# Side-chain chemistry at a minibinder interface with a bacterial acyltransferase

The site on this bacterial acyltransferase poses a mixed chemical problem. Near the N-terminus of the sequence shown, loops and a short strand place hydrophobic side chains among serines, charged residues and polar backbone groups. A binder must cover the nonpolar surface while replacing the hydrogen bonds that any buried polar group would otherwise make with water.

Target sequence: MRASFLGVKLDSSAKVSLWADIKYAAYIGDAVIGKDVSMGKGSYVNSGCIFSAKIGEYCSIAYNVLIGPTEHDISAISMSPNSPILKELNQSADLNLPCPIIEDEVWIGANVVVLRGVTIGKGSVVAAGAVVTKNIPPMEIWGGIPAKKIKARIITCLDVYK

Starting minibinder, 64 residues: MKYFIFLYDGVELYVDRSNYDSASDAYQNVARILEDYKDEVLSPEEIADILRENGIDVEIKFDR

Folding the sequences together gives this model.
């Protein structure tokens, strides 16, 4: 009697939360994976920090990424959660946006930052070094700081119409 | 490196790597054991105790 142990491959340097749902992922490299992370079948990350994200299937996430970091609310009276004025006024410095959603077949380049509250649509590409602050529609290539559309992604499938 | 590191509730769990062929094997074993407790609210110390009761050599290091 033998159970299958084929599953997600972890680099020895990986730091993975036991609450994360990564059992169907292909590979976790030199990365920190937070508790609010799910990764679908075939997706991988080479390195960086994924603090929160819902990641679909067959995503390619490169090196030194920063996905879903916590944020402060710029309308709060103080930017410091330790400030006594927040306690006196019963306020919070935290901005609680939902985790970013990275749909299937997305490619996230090296050194990319993805903020909370955004959805990156299926098949899209985020160029290296970009900071994603807004939703990205499916099948588009975005880059820059803040990320903006560069062009549509076009796939030619020659055998489909022969 | 002597340990595989997993995260739980703001702390690092250091699992002795000498009993495993890979980080993946350690993760799968830990995840399998903790599946029985997925609906419980457990402290890091309770998680470590459960893992030790199941034969996993683990130490806790707080992330401060």

All structures and outcomes here come from prediction, and none reflects a measured affinity.

In the starting model, the binder's first strand runs beside the target's, with binder L7 forming backbone hydrogen bonds to target V16 and L18. The binder's first helix lies against the loop containing target F5, V8 and L10. Each mutant is made from the best design so far and compared with it. Edited positions always belong to the binder.

## M to L at position 1, I to M at position 5

This mutant is predicted to be severely damaging. Originally, binder M1 only grazes target S12, while I5 in the binder's first strand rests on target K15. The edited binder cannot be placed reliably, so contacts do not reveal which edit is responsible.

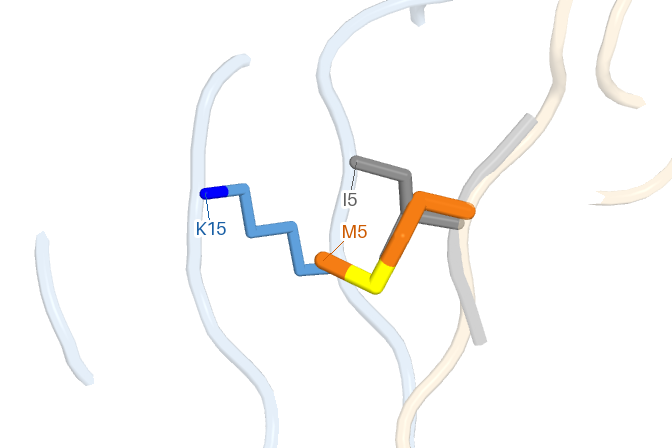
I to M at position 5 beside target K15, with the old side chain gray, the new one orange and target residues blue. The close-ups each come from a single predicted structure, whose polar contacts are dashed; the text counts only contacts that most of the models share.

## R to Y at position 17, Y to Q at position 27

Computed binding goes down sharply, and no dependable complex emerges. Binder loop residue R17 hardly reaches the target, whereas Y27, on the first helix, lies against target V8, L10 and I22. Trading that ring for a polar amide is the likelier cause.

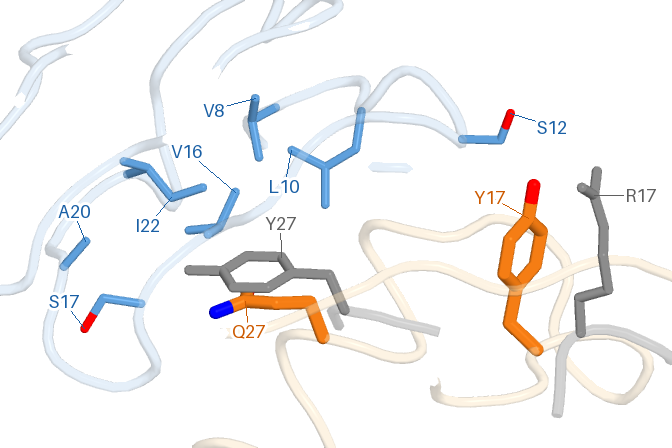
Y to Q at position 27 and R to Y at position 17, with target V8, L10, S12 and I22.

## Y to F at position 8, E to Y at position 12

The pair comes out behind in the prediction. Binder Y8 ordinarily covers target L18 and W19, and E12, on the binder's second strand, forms a salt bridge with target K15. The edits remove a hydroxyl and a charge, but the modelled arrangement is too uncertain to show which matters.

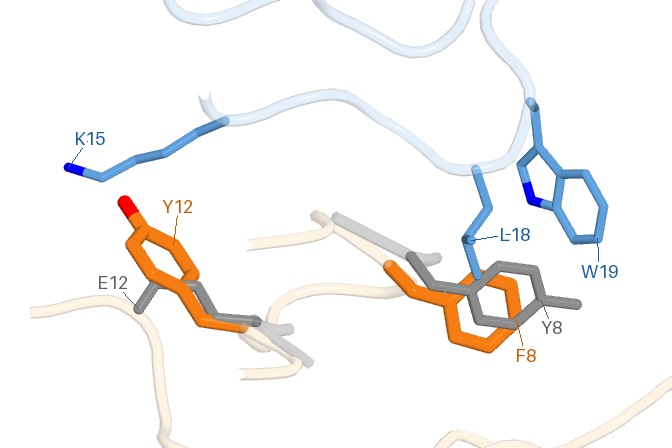
Y to F at position 8 and E to Y at position 12, with target K15, L18 and W19.

## F to H at position 4, D to P at position 9

These edits are predicted to be strongly deleterious, leaving no credible binding geometry. In the starting design, binder F4 meets target S12 and binder D9 meets target W19. Proline may distort the loop after the first strand, although the more polar histidine could also contribute.

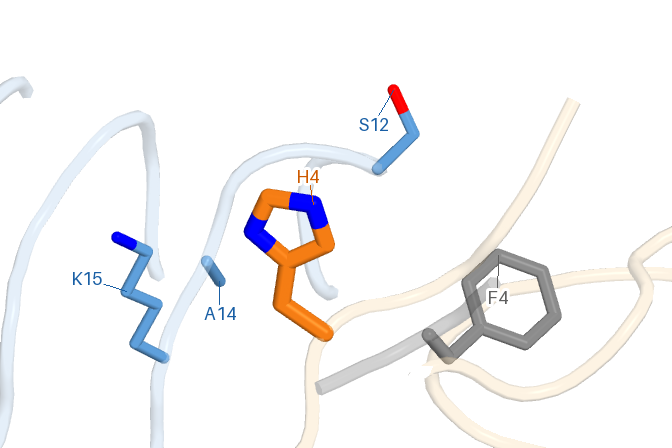
F to H at position 4, with target S12, A14 and K15.

## S to T at position 24, L to M at position 34

This mutant is predicted to be advantageous, and both helix edits are carried forward. Threonine keeps serine's hydrogen bonds to the backbone of target V8 and L10, while methionine settles against target L18, which leucine scarcely reaches. Binder Y27 also exchanges target V8 for L6 and V16 and bonds to the backbone of target S17. Better seating of the helix may explain the gain, though neither edit is tested alone.

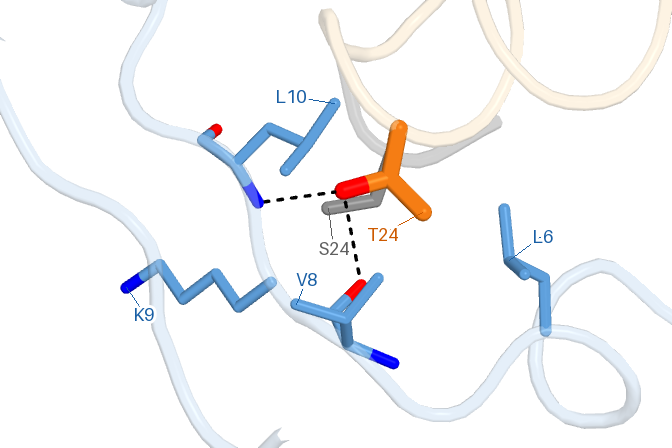
S to T at position 24, with target L6, V8, K9 and L10.

## R to K at position 17, A to H at position 23

Computed binding goes down. Binder position 17 stays peripheral. On the helix, histidine keeps alanine's contact with target L10, adds target S12 and A14, and bonds to the backbone of target D11. Binder Y27, however, loses its newly acquired contacts, suggesting that extra bulk here shifts the helix.

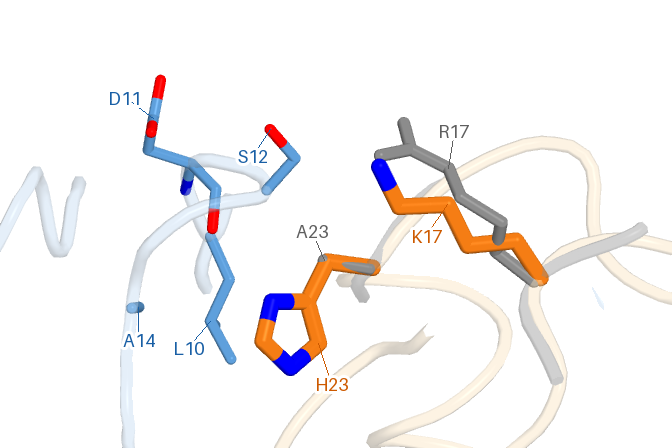
A to H at position 23 and R to K at position 17, with target L10, D11, S12 and A14.

## L to F at position 7, A to L at position 23

The mutant falls far behind in the prediction and has no reliable placement. Binder L7 normally lies across target K15, V16 and S17 where the strands pair, and binder A23 faces target L10. Both replacements are larger, so crowding at either site is plausible.

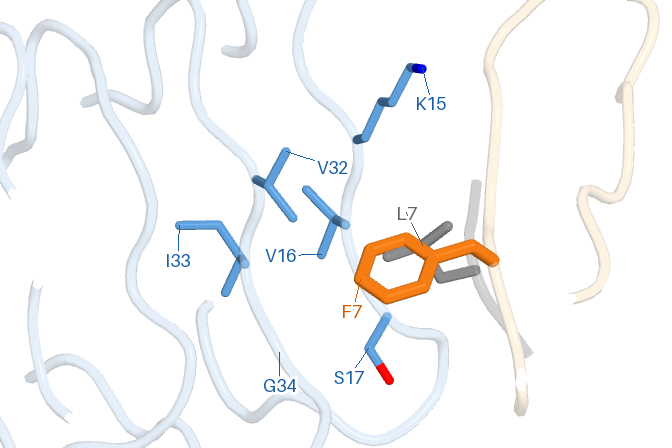
L to F at position 7, with target K15, V16, S17, V32 and I33.

## Y to V at position 27, Q to L at position 28

Together these edits are predicted to be highly damaging. Binder Y27 spans a patch including target L6, L10, V16 and I22, and binder Q28 touches target L6. Valine is short and a poor helix former, which may explain the loss, but no trustworthy complex is available to separate the edits.

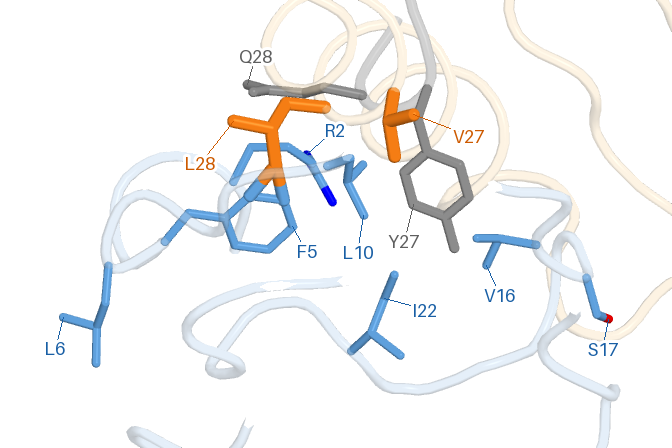
Y to V at position 27 and Q to L at position 28, with target L6, L10, V16 and I22.

## F to I at position 6, A to F at position 31

This pair comes out ahead in the prediction and joins the best design so far. Both old residues only skim target L18. Now I6 on the binder's strand rests against it, and F31 on the binder's helix reaches target F5, L18 and W19. Binder Y27 and Q28 also gain hydrogen bonds. Moving bulk from strand to helix probably covers this hydrophobic patch more fully.

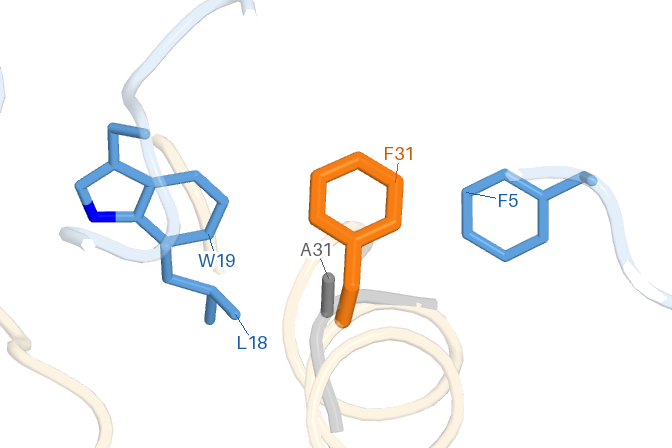
A to F at position 31, with target F5, L18 and W19.

## N to Q at position 19, K to R at position 38

These loop edits are predicted to be neutral and are not retained. Neither amide at position 19 engages the target steadily, and arginine lies against target W19 as lysine does. The salt bridge between binder E12 and target K15 disappears without evident cost, suggesting that it is dispensable.

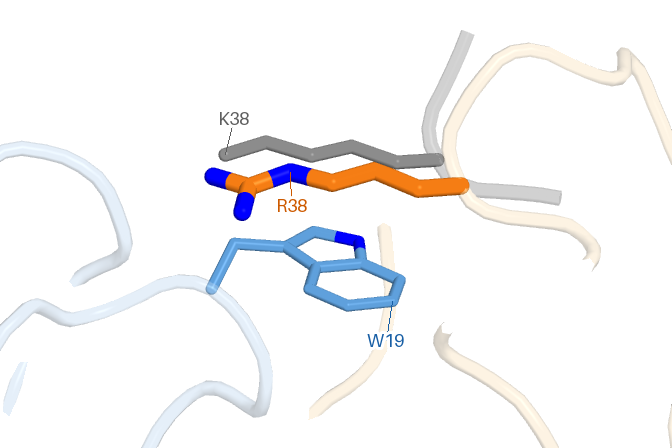
K to R at position 38, with target W19.

## Y to F at position 27, Q to F at position 28

Computed binding holds about level, so the best design so far stands. Binder F27 keeps most of tyrosine's packing without its hydrogen bonds to the backbone of target S17 and L18. Binder F28 trades hydrogen bonds to target S4, F5 and L6 for contact with target V8 and K23. Opposing effects could be cancelling.

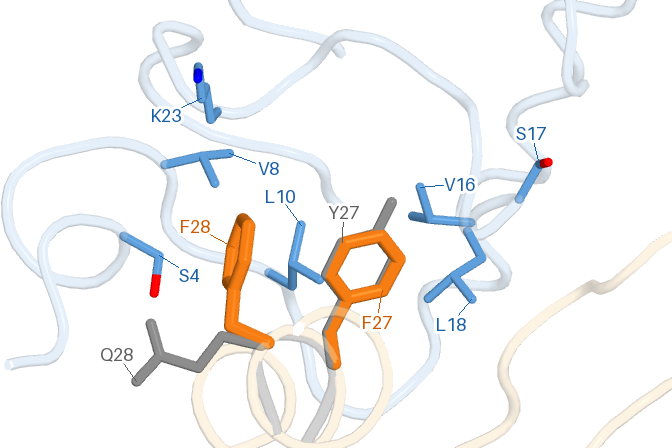
Y to F at position 27 and Q to F at position 28, with target V8, L10, V16 and K23.

## I to M at position 6, A to L at position 23, Q to L at position 28

The combination is predicted to be severely deleterious. Binder M6 still meets target L18, and binder L23 still meets target L10, but leucine at 28 cannot reproduce glutamine's hydrogen bonds. Binder T24 also loses its bond to target L10, so weaker polar anchoring of the helix is a reasonable inference.

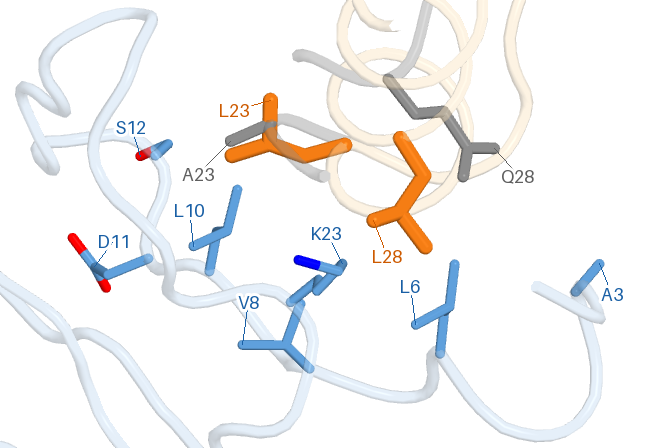
Q to L at position 28 and A to L at position 23, with target L6, V8, L10 and S12.

## F to I at position 4, Y to F at position 27, K to R at position 38

Computed binding goes up, and all three edits are kept. Binder I4 gives up phenylalanine's contact with target S12, and binder R38 stays on target W19. Lacking the hydroxyl, binder F27 sits against target L10, A14 and V16. Binder I5 gains a backbone hydrogen bond with target V16, and this extended strand pairing may underlie the gain. The edits at 27 and 38 each appear earlier in neutral mutants, which points to position 4 or the combination without settling the matter.

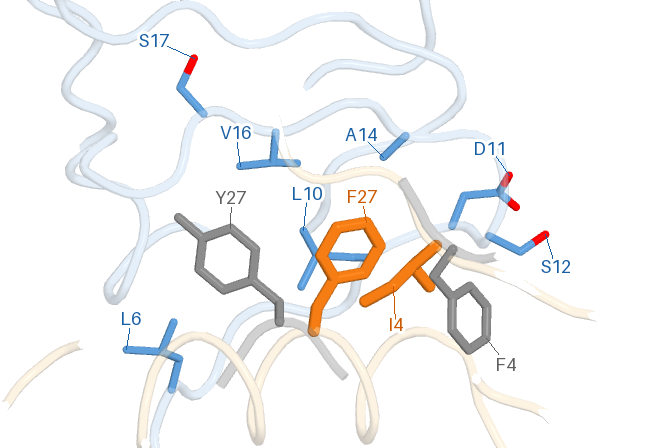
Y to F at position 27 and F to I at position 4, with target L10, S12, A14 and V16.

## Y to H at position 3, N to Q at position 19

The mutant is predicted to be tolerated, with no gain, and is not adopted. Either ring at position 3, early in the first strand, merely brushes target S12, and position 19 remains without a stable partner. Both appear peripheral.

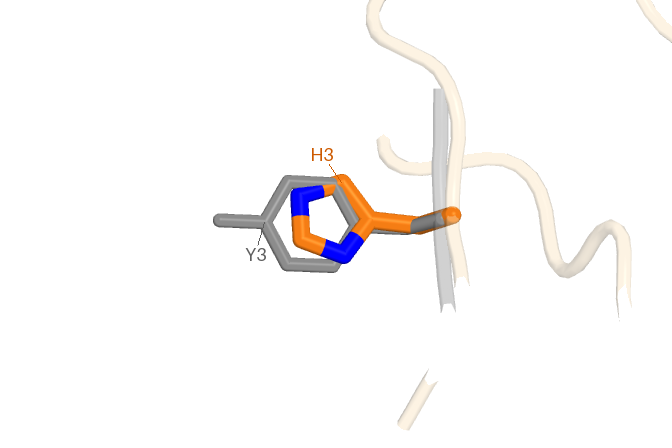
Y to H at position 3, with no target residue near enough to draw.

## N to Q at position 19, Q to F at position 28, R to N at position 64

This mutant comes out behind in the prediction. Loop positions 19 and 64 make no lasting target contact before or after. Binder Q28 lies against target S4 and bonds to the backbone of target V8, whereas phenylalanine only grazes that serine, making this edit the likeliest cause.

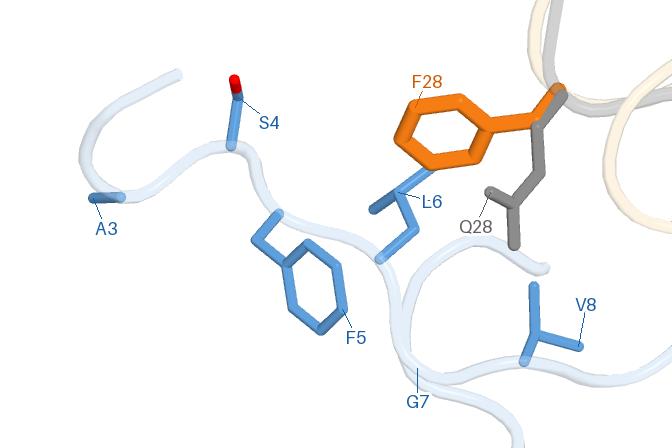
Q to F at position 28, with target S4, F5, L6 and V8.

## N to Q at position 19, Q to F at position 28

Computed binding goes down steeply. This time binder F28 reaches target F5, V8 and K23, but glutamine's hydrogen bond is again absent and neighbouring helix contacts rearrange. Since the edit at 19 also occurs in neutral mutants, phenylalanine probably suits this version of the interface poorly. The contacts do not explain why the loss is larger when binder R64 is retained.

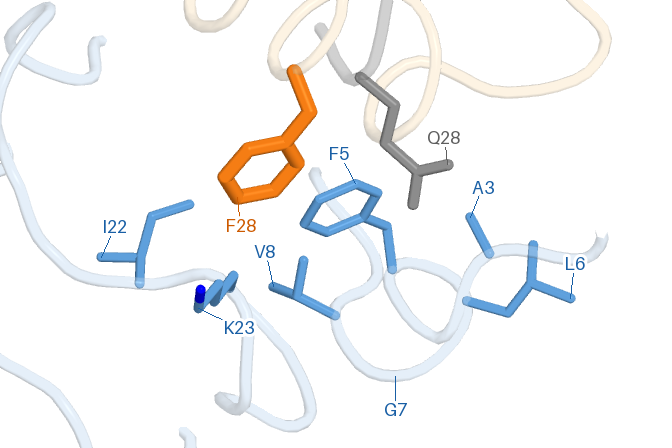
Q to F at position 28, with target F5, V8, I22 and K23.

## I to Y at position 5, F to Y at position 27

These edits are predicted to be strongly damaging. Binder Y5 preserves the backbone bond with target V16 and adds target S13, while binder Y27 exchanges target A14 for I22. Binder Q28, F31 and I47 each lose a contact. Tyrosine at 27 serves in earlier designs, so bulk at position 5 may contribute, though the two effects are not separated.

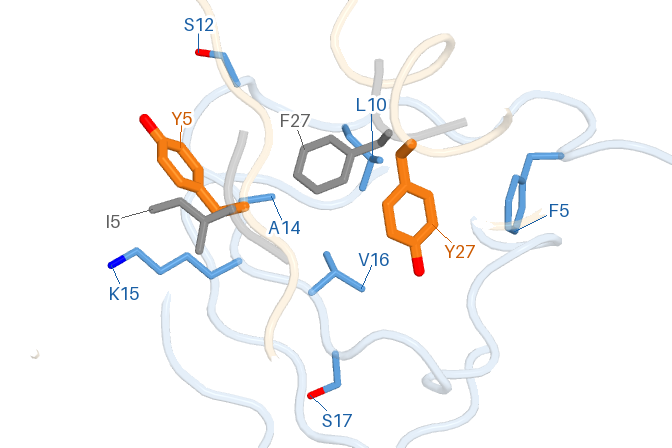
F to Y at position 27 and I to Y at position 5, with target L10, A14, K15 and V16.

## I to T at position 5, V to A at position 30

The prediction is essentially unchanged, and neither edit is kept. Threonine, β-branched like isoleucine, maintains both the contact with target K15 and the backbone bond with target V16. Shortening helix residue 30 removes only a marginal contact with target L18. Binder Q28 loses its bond to target V8, so that bond alone seems not to be essential.

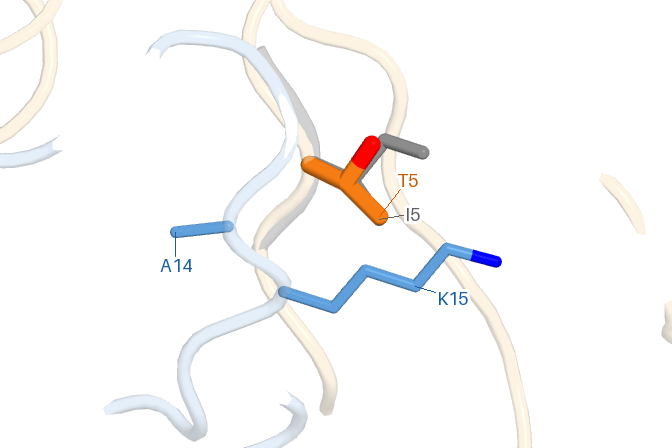
I to T at position 5, with target A14 and K15.

## F to R at position 31, Y to K at position 37

This pair of helix edits is predicted to be neutral and is not carried forward. Arginine keeps the contact with target F5, exchanges target V16 for W19, and bonds to the backbone of target L18 and A20. Its long chain and polar tip may compensate for the lost ring. Lysine at 37 forfeits only a faint contact with target W19.

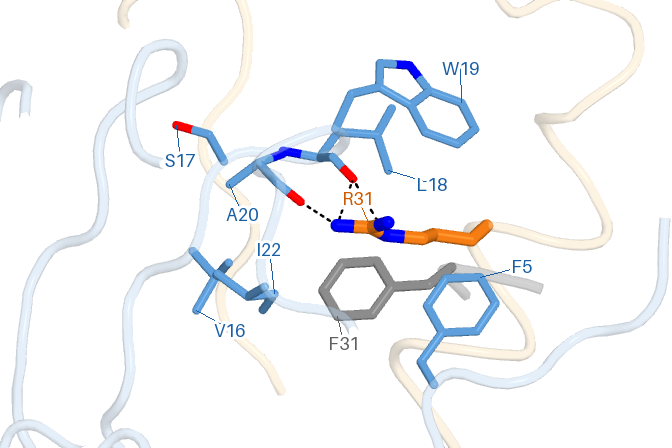
F to R at position 31, with target F5, V16, L18, W19 and A20.

## The resulting design and what the target asks of a binder

The overall best design comes out far ahead of the start in the prediction, with a confidently modelled interface. It carries F to I at positions 4 and 6, S to T at position 24, Y to F at position 27, A to F at position 31, L to M at position 34 and K to R at position 38.

Final sequence: MKYIIILYDGVELYVDRSNYDSATDAFQNVFRIMEDYRDEVLSPEEIADILRENGIDVEIKFDR

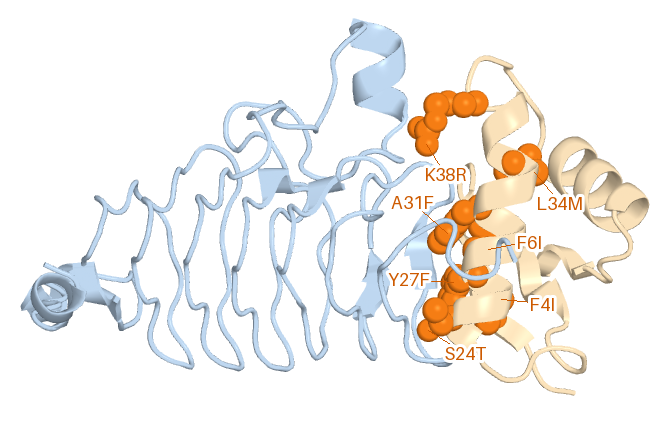
The whole final complex, with the target pale blue, the binder pale orange and side chains that differ from the start as orange spheres.

The predictions favor a binder strand that pairs with the backbone of target V16 and L18 through positions 5 and 7. A compact β-branched residue, isoleucine or threonine, suits position 5. The favored strand continues with isoleucine at 6, leucine at 7 and tyrosine at 8, the last covering target L18 and W19.

On the helix, they favor a small residue at 23, a hydroxyl at 24 for the target's loop backbone, an aromatic ring at 27 against target L10 and V16, and glutamine at 28. Position 31 accepts either phenylalanine or arginine, both large enough to reach target F5, while methionine at 34 and a long basic residue at 38 extend the cover over target L18 and W19.

The predictions disfavor mutants with larger side chains at 5, 7 or 23, proline at 9, a nonaromatic residue at 27 or, in most settings, a hydrophobic residue at 28. Because every mutant combines edits, these preferences are inferences, best supported where a pattern recurs, as at positions 5, 23, 27 and 28.